# Fitting a minibinder to an anti-sigma factor antagonist

A phenylalanine near the start of a target helix sits at the heart of this site, with a serine beside it and a glycine one turn along. The target is an anti-sigma factor antagonist from unclassified Acidobacteriota, possibly one domain of the full protein, and the binder is a helical miniprotein of 66 residues.

Target sequence: MVCNETRSGGPMSLAITSRIVSGVVIVDVSGKLRFLEFGLPDQINELLEEGHRDFVLNLANVTYVDSFGLGQLITIWTSIRNKGGQLILLRPTDHLQKLFHITKLDSVFNTAGEEVQAVRSARKNLTVSAQTT

Starting binder: NNMKKLLEKVQELFDKIIEFLFENPSKEKAKEMVKGMKKVVDKISDDYSEAKKAFKDFLDFLEKNL

A model of the two together, with the target as the first chain:
């Protein structure tokens, strides 16, 4: 996708909200993870500082991801794992899954097709983490 | 803005690497492109540290896994 807005003030093309389900933070992202769209890594860092460790990143309403966006996902994944947490990516588009495959990110990103499955996957890690922490 | 043009060029070069990987499994050329890009990303001002980190993290990942 070609974006024409990069010349004038930064439009709000990315919306980020969070909610908690069964001890897992669901971060709902809407819009575009693209060049100079900031906020997602900072939001994750704030939640980590609040003590949350297990995350589902809901990508169902993410319509575009470029290489900058992929880099942000890698940064987020690294930050969460450095704190002993887990990240599940919920409902990435078919195109995004192809990007994961050709870049080998599918070797490190865990994905889920439904929220219930994503939360269940994160809770398995939460049980294991409780034994070791 | 000279820094904004640099960031746009970096994004464009990444797009070319992604297109190359879709069309051609030649990992050797993609590795060369990644090496060249690390030098360009190093020129990004620390005022754009979040963008610089995102690009560097992706480049480091590609270099290790391609």
């Amino acid at each position: 996708m070609v974006c024409n807005e990069t010349r004038s003030g930064g439009p709000m093309s990315l919306a980020i909200t969070s909610r908690i389900v069964s001890g897992v933070v669901i971060v709902d992202v809407s819009g575009k993870l693209r060049f100079l769209e900031f906020g997602l890594p900072d939001q994750i860092n704030e939640l980590l500082e609040e003590g949350h460790r297990d995350f589902v990143l809901n990508l169902a309403n993410v319509t575009y991801v470029d290489s900058f966006g992929l880099g942000q996902l890698i940064t987020i994944w690294t930050s969460i794992r450095n704190k002993g947490g887990q990240l599940i990516l919920l409902r990435p588009t078919d195109h995004l899954q192809k990007l994961f495959h050709i870049t080998k990110l599918d070797s490190v990103f865990n994905t889920a097709g439904e929220e219930v499955q994503a939360v269940r996957s994160a809770r398995k890690n939460l049980t294991v983490s409780a034994q070791t922490t | 803005n000279n820094m904004k043009k640099l960031l746009e060029k970096v994004q464009e070069l990444f797009d070319k690497i992604i297109e190359f990987l879709f069309e051609n499994p030649s990992k050797e050329k993609a590795k060369e492109m990644v090496k060249g890009m690390k030098k360009v990303v190093d020129k990004i001002s620390d005022d754009y540290s979040e963008a610089k980190k995102a690009f560097k993290d992706f480049l480091d990942f590609l270099e290790k896994n391609l």

Every structure and binding outcome here comes from computation, not measurement. Each candidate mutates the template, meaning the best design so far. Target residues are marked as such; all others belong to the binder.

## Candidate 1

Problem: Q11 touches target F35 and hydrogen-bonds to target D66 and S67, while I18 grazes target L99, I102 and T103. F61 rests on target I74, K104, L105 and V108, and N65 on target K104. What do Q11Y, I18H, F61N and N65Y do together?

Solution: Predicted affinity is lower, and the complex cannot be modelled reliably. Removing a ring from a largely hydrophobic patch may contribute, but no mutation can be singled out.

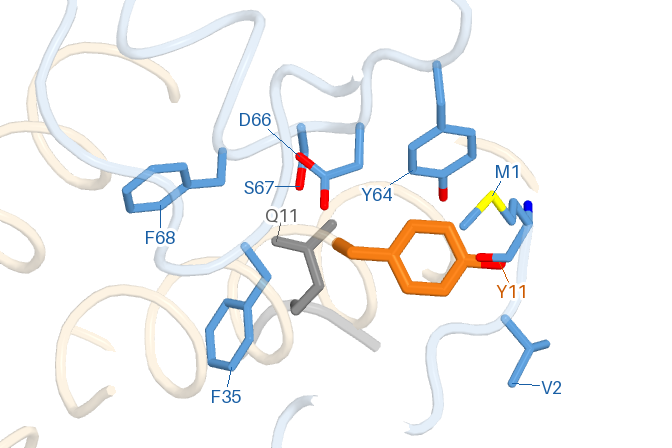
Q11Y overlaid on the template's pose near target F35, D66 and S67, with the old side chain gray, the new one orange and target residues blue. Each close-up shows one of several predicted models, with close polar atoms joined by dashes; the description keeps to bonds found in a majority of the models.

## Candidate 2

Problem: How does F61L alone fare at the patch formed by target I74, K104, L105 and V108?

Solution: It is predicted to bind worse, with no dependable placement. Leucine is also hydrophobic, so the patch may need the reach or flat shape of a ring.

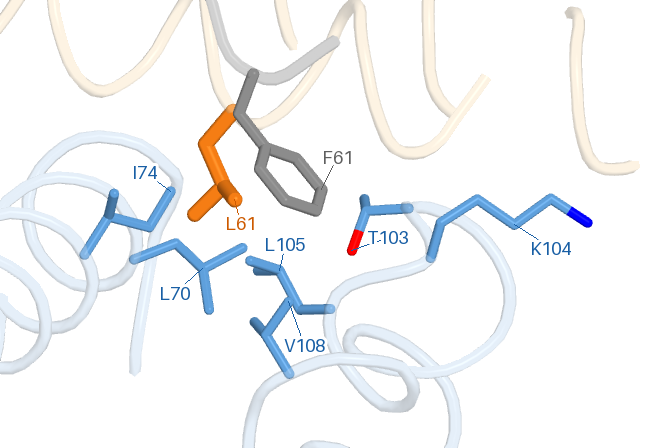
F61L overlaid on the template's pose near target I74, K104, L105 and V108.

## Candidate 3

Problem: Q11D puts a shorter, acidic side chain where glutamine hydrogen-bonds to target D66 and S67. What follows?

Solution: Predicted affinity is about the same, so the template stays. D11 bonds to the side chain and backbone of target S67, perhaps offsetting repulsion from target D66.

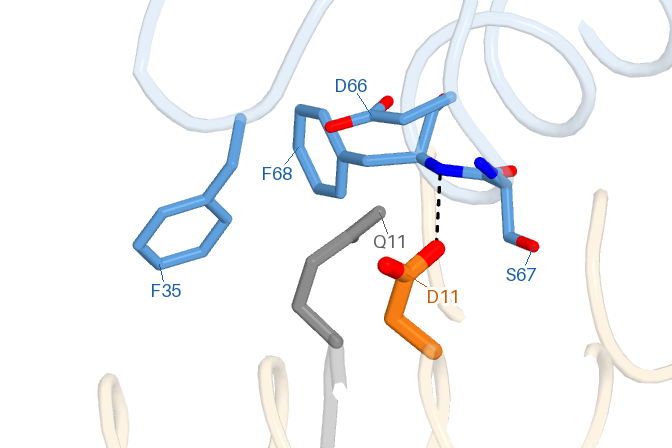
Q11D beside target F35, D66, S67 and F68.

## Candidate 4

Problem: In helix 3, F55 lies against target F35 and F68. What is the effect of F55L?

Solution: The candidate is predicted to bind better and becomes the template. L55 touches target S67 and F68, while F14 gains target D66 and L70, and I18 gains target L99. Some other contacts lapse, but a smaller side chain may let the helices settle more comfortably.

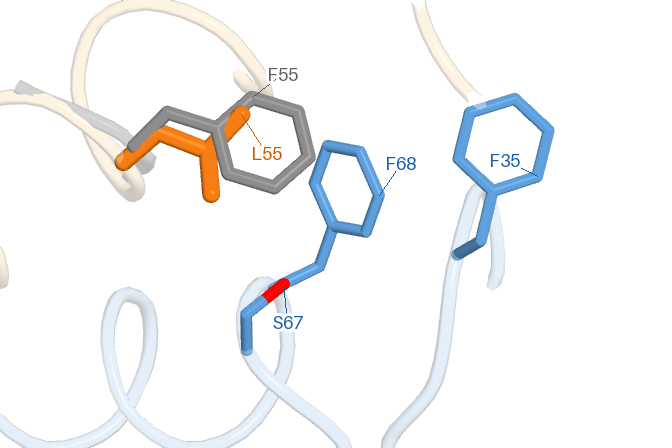
F55L beside target F35, S67 and F68.

## Candidate 5

Problem: Q11 contacts target D66 and S67, and L62 meets target T103. M37 only brushes target S67, as L66 does target I102 and K104. What comes of Q11K, M37Q, L62F and L66D?

Solution: Predicted affinity is lower, and the binder's position is uncertain. Crowding at position 62 is one possible cause, though there are no reliable contacts to check.

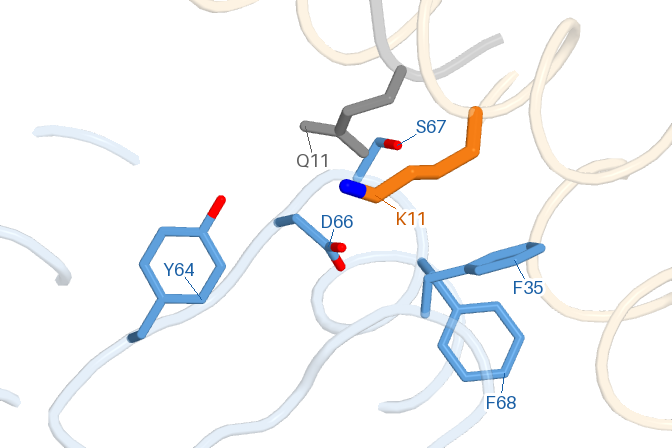
Q11K near target F35, D66 and S67.

## Candidate 6

Problem: A54 faces target G71, and F61 covers target I74, K104, L105 and V108. How do A54V and F61H change things?

Solution: Predicted affinity is far higher, and both mutations enter the template. V54 spans target F68, G71 and Q72, plausibly filling room left by glycine's lack of a side chain. H61 keeps a ring against target I74 and L105 and adds a hydrogen bond to the backbone of target T103. Either mutation, or both, could account for the gain.

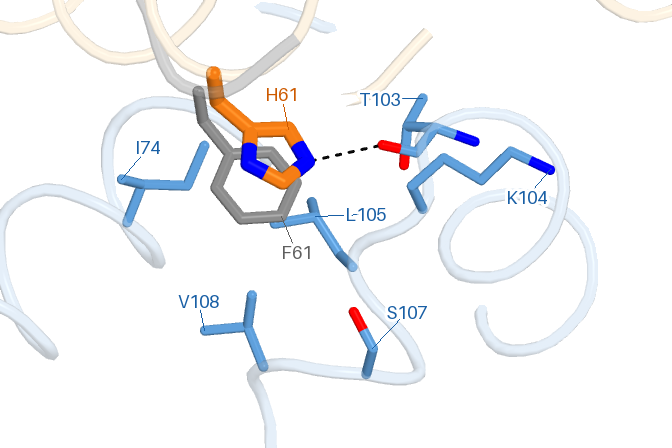
F61H among target I74, T103, K104 and L105.

## Candidate 7

Problem: I18 touches target S67, and A51 skims target L36, F38 and F68. F58 covers target S67, L70, G71 and T103, sharing the last with L62. What happens with I18L, A51M, F58D and L62S?

Solution: This candidate is predicted to bind far worse and yields no trustworthy arrangement. F58D is a likely suspect, since burying a charge in place of a central ring is costly, but it is not tested alone.

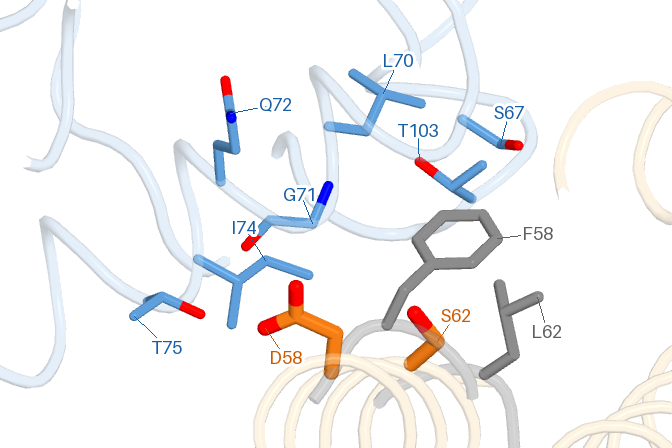
F58D and L62S overlaid on the template's pose near target S67, L70, G71 and T103.

## Candidate 8

Problem: V40, in helix 2, has no consistent contact with the target. What does V40K do?

Solution: Predicted affinity is far lower. K40 makes no lasting contact either, although helix 1 contacts shift. The interface does not explain the drop; lysine may disturb the binder's own packing.

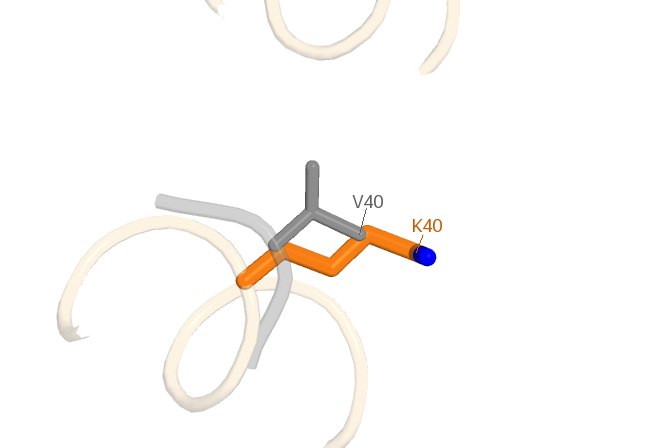
V40K, with no target residue close enough to draw.

## Candidate 9

Problem: I18 touches target S67, while E50 leans on target F38 near the like-charged target D42. How do I18L and E50K fare?

Solution: The pair is predicted to bind worse. L18 still meets target S67, and K50 keeps target F38 while forming a salt bridge with target D42. V10 loses target F35, but the contacts offer no clear cause. A new salt bridge does not guarantee a gain.

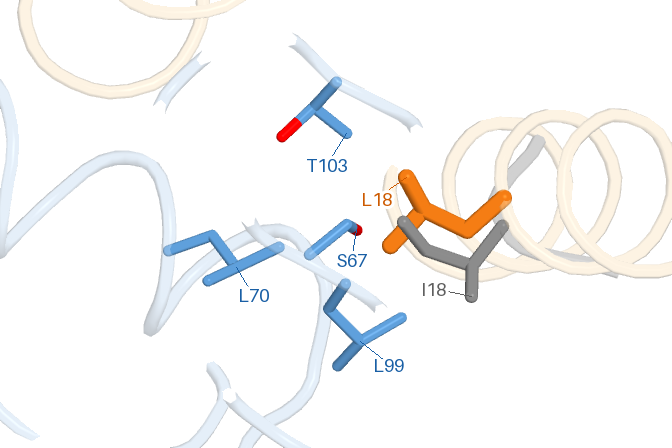
I18L near target S67, L70, L99 and T103.

## Candidate 10

Problem: L7 grazes target F35 and L36, I18 meets target S67, E50 sits by target F38 and D42, and L55 rests on target F68. What results from L7I, I18V, E50K and L55M?

Solution: Predicted affinity is lower. I7 reaches target F35, K50 pairs with target D42, and M55 retains target F68. The shorter V18 makes only glancing contact, which may be part of the cost.

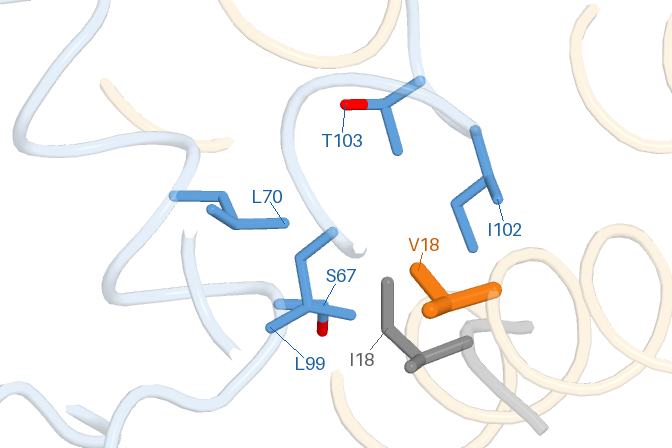
I18V near target S67, L99 and I102.

## Candidate 11

Problem: E63, in helix 3, has no regular partner on the target. What is the effect of E63N?

Solution: The candidate is predicted to bind far worse. N63 has no partner either, and the contact shifts elsewhere give no clear explanation. Asparagine favors helices less than glutamate does, so it may unsettle this end of the helix.

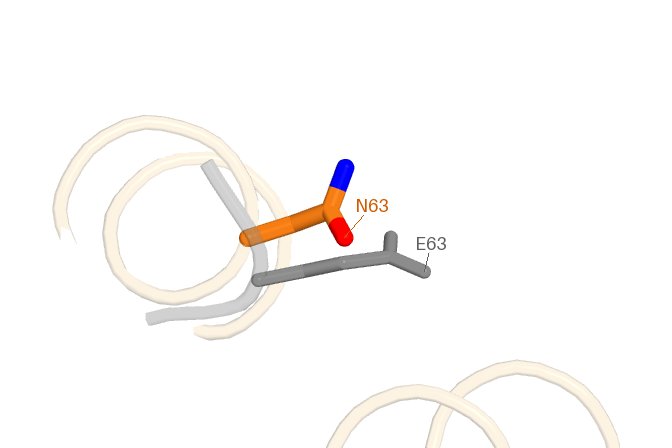
E63N, with no target residue within drawing range.

## Candidate 12

Problem: Q11 touches target F35, F14 meets target S67, E50 lies by target F38 and D42, and L13 has no stable target contact. What do Q11H, L13T, F14M and E50K do together?

Solution: Predicted affinity is far higher, and all four join the template. H11 nestles against target F35, D66 and F68, hydrogen-bonding to the aspartate. M14 stays on target S67, D15 gains hydrogen bonds to that serine, and K50 bridges to target D42. T13 remains off the interface. Since E50K also appears in two losing candidates, a better fit of helix 1 probably matters, though no mutation is isolated.

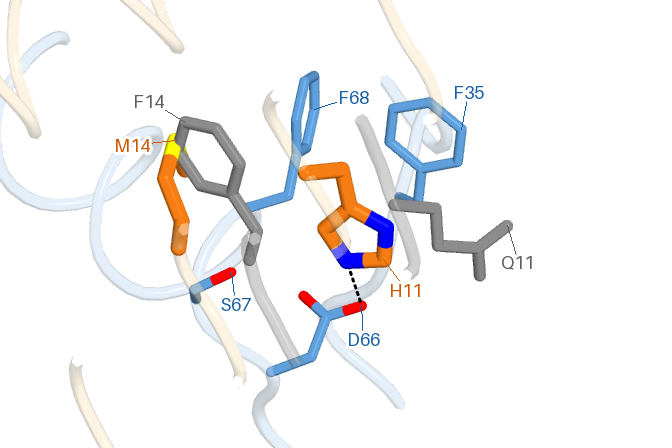
Q11H and F14M beside target F35, D66, S67 and F68.

## Candidate 13

Problem: D57 hydrogen-bonds to target T75, and F58 covers target S67, L70 and G71. What follows from D57A and F58V?

Solution: The result is predicted to bind worse. A57 touches target I74 but cannot make the side-chain bond, and V58 reaches only target G71. Either loss could be responsible.

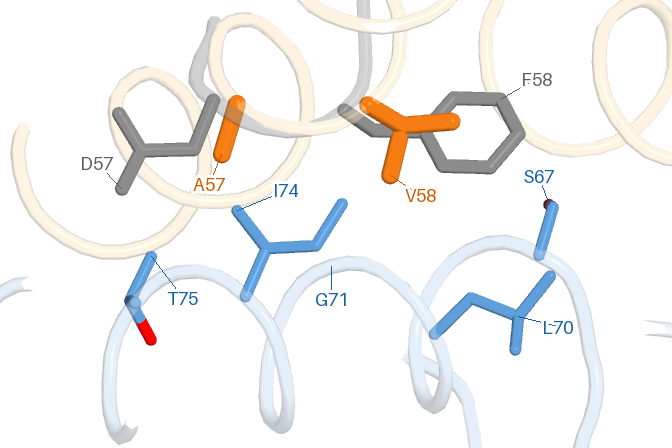
D57A and F58V near target L70, G71, I74 and T75.

## Candidate 14

Problem: Loop residue D46 has no persistent target contact, and L55 rests on target F68. How do D46E and L55M fare?

Solution: Predicted affinity is essentially unchanged, and the template stays. E46 remains off the interface, while M55 keeps target F68, suggesting that methionine can stand in for leucine.

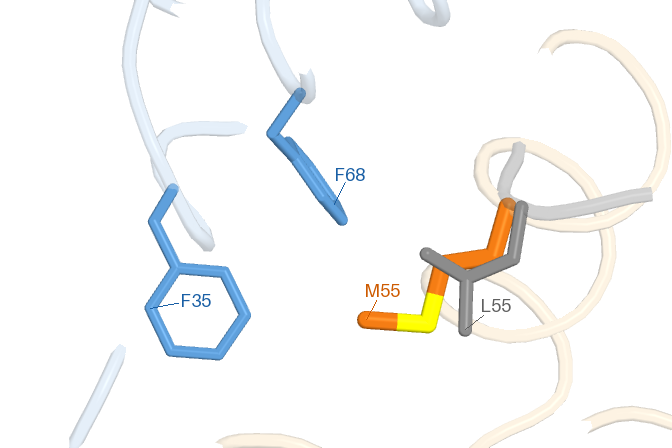
L55M beside target F35 and F68.

## Candidate 15

Problem: N1S alters the binder's first residue, which lacks a steady target partner, and L55M again alters a neighbor of target F68. What happens?

Solution: The candidate is predicted to bind about as well and is not adopted. S1 finds no partner and M55 again meets target F68, consistent with either aliphatic side chain fitting there.

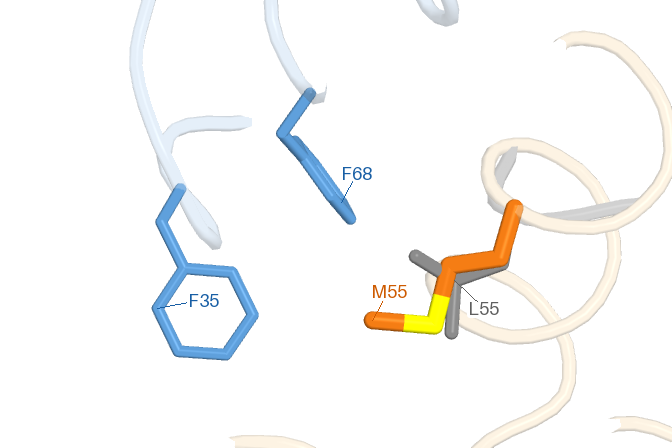
L55M with target F35 and F68 alongside.

## Candidate 16

Problem: K4 has no sustained target contact, and I18 touches target S67. What comes of K4M and I18L?

Solution: Predicted affinity stays about level, so the template stands. M4 reaches target L36, and L18 touches target S67 and L70. These added contacts may be too marginal to matter, or the mutations may offset each other.

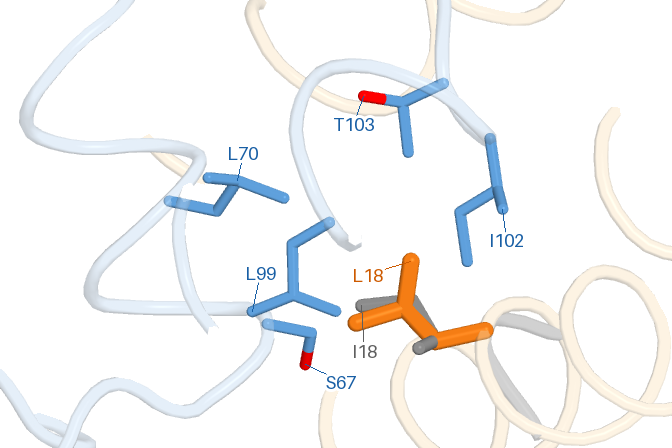
I18L near target S67, L70, L99 and I102.

## What the target wants

The best design is candidate 12, predicted to bind far better than the start in a confidently modelled complex. It carries Q11H, L13T, F14M, E50K, A54V, F55L and F61H.

Final binder: NNMKKLLEKVHETMDKIIEFLFENPSKEKAKEMVKGMKKVVDKISDDYSKAKKVLKDFLDHLEKNL

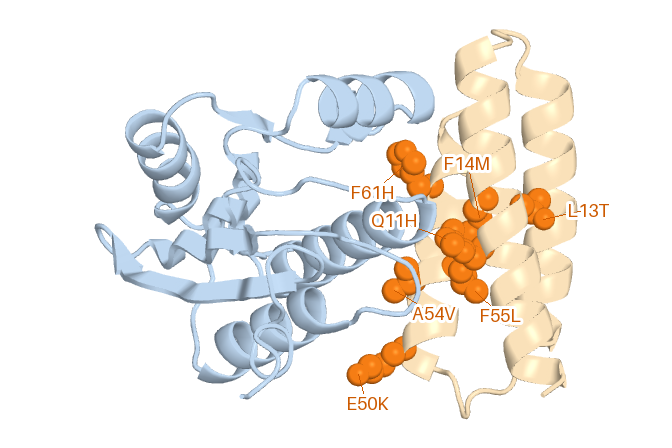
The final complex, with the target pale blue, the binder pale orange and side chains that differ from the start as orange spheres.

The predictions favor a hydrophobic center on helix 3: valine at 54 over target G71, leucine or methionine at 55 against target F68, and phenylalanine at 58 across target S67, L70 and G71. Polar partners flank it, with K50 by target D42, D57 on target T75, and H61 offering both a ring for target I74 and L105 and a bond to the backbone of target T103.

On helix 1, the favored design places histidine at 11 among target F35, D66 and F68, gathers M14, D15 and I18 around target S67, and sets L21 and F22 against target I102. Among the retained mutations, only F55L is tested alone; the others are supported as groups.

The predictions disfavor leucine at 61 and combinations that shrink or charge position 58. They also warn against V40K and E63N, so positions away from the interface need care too.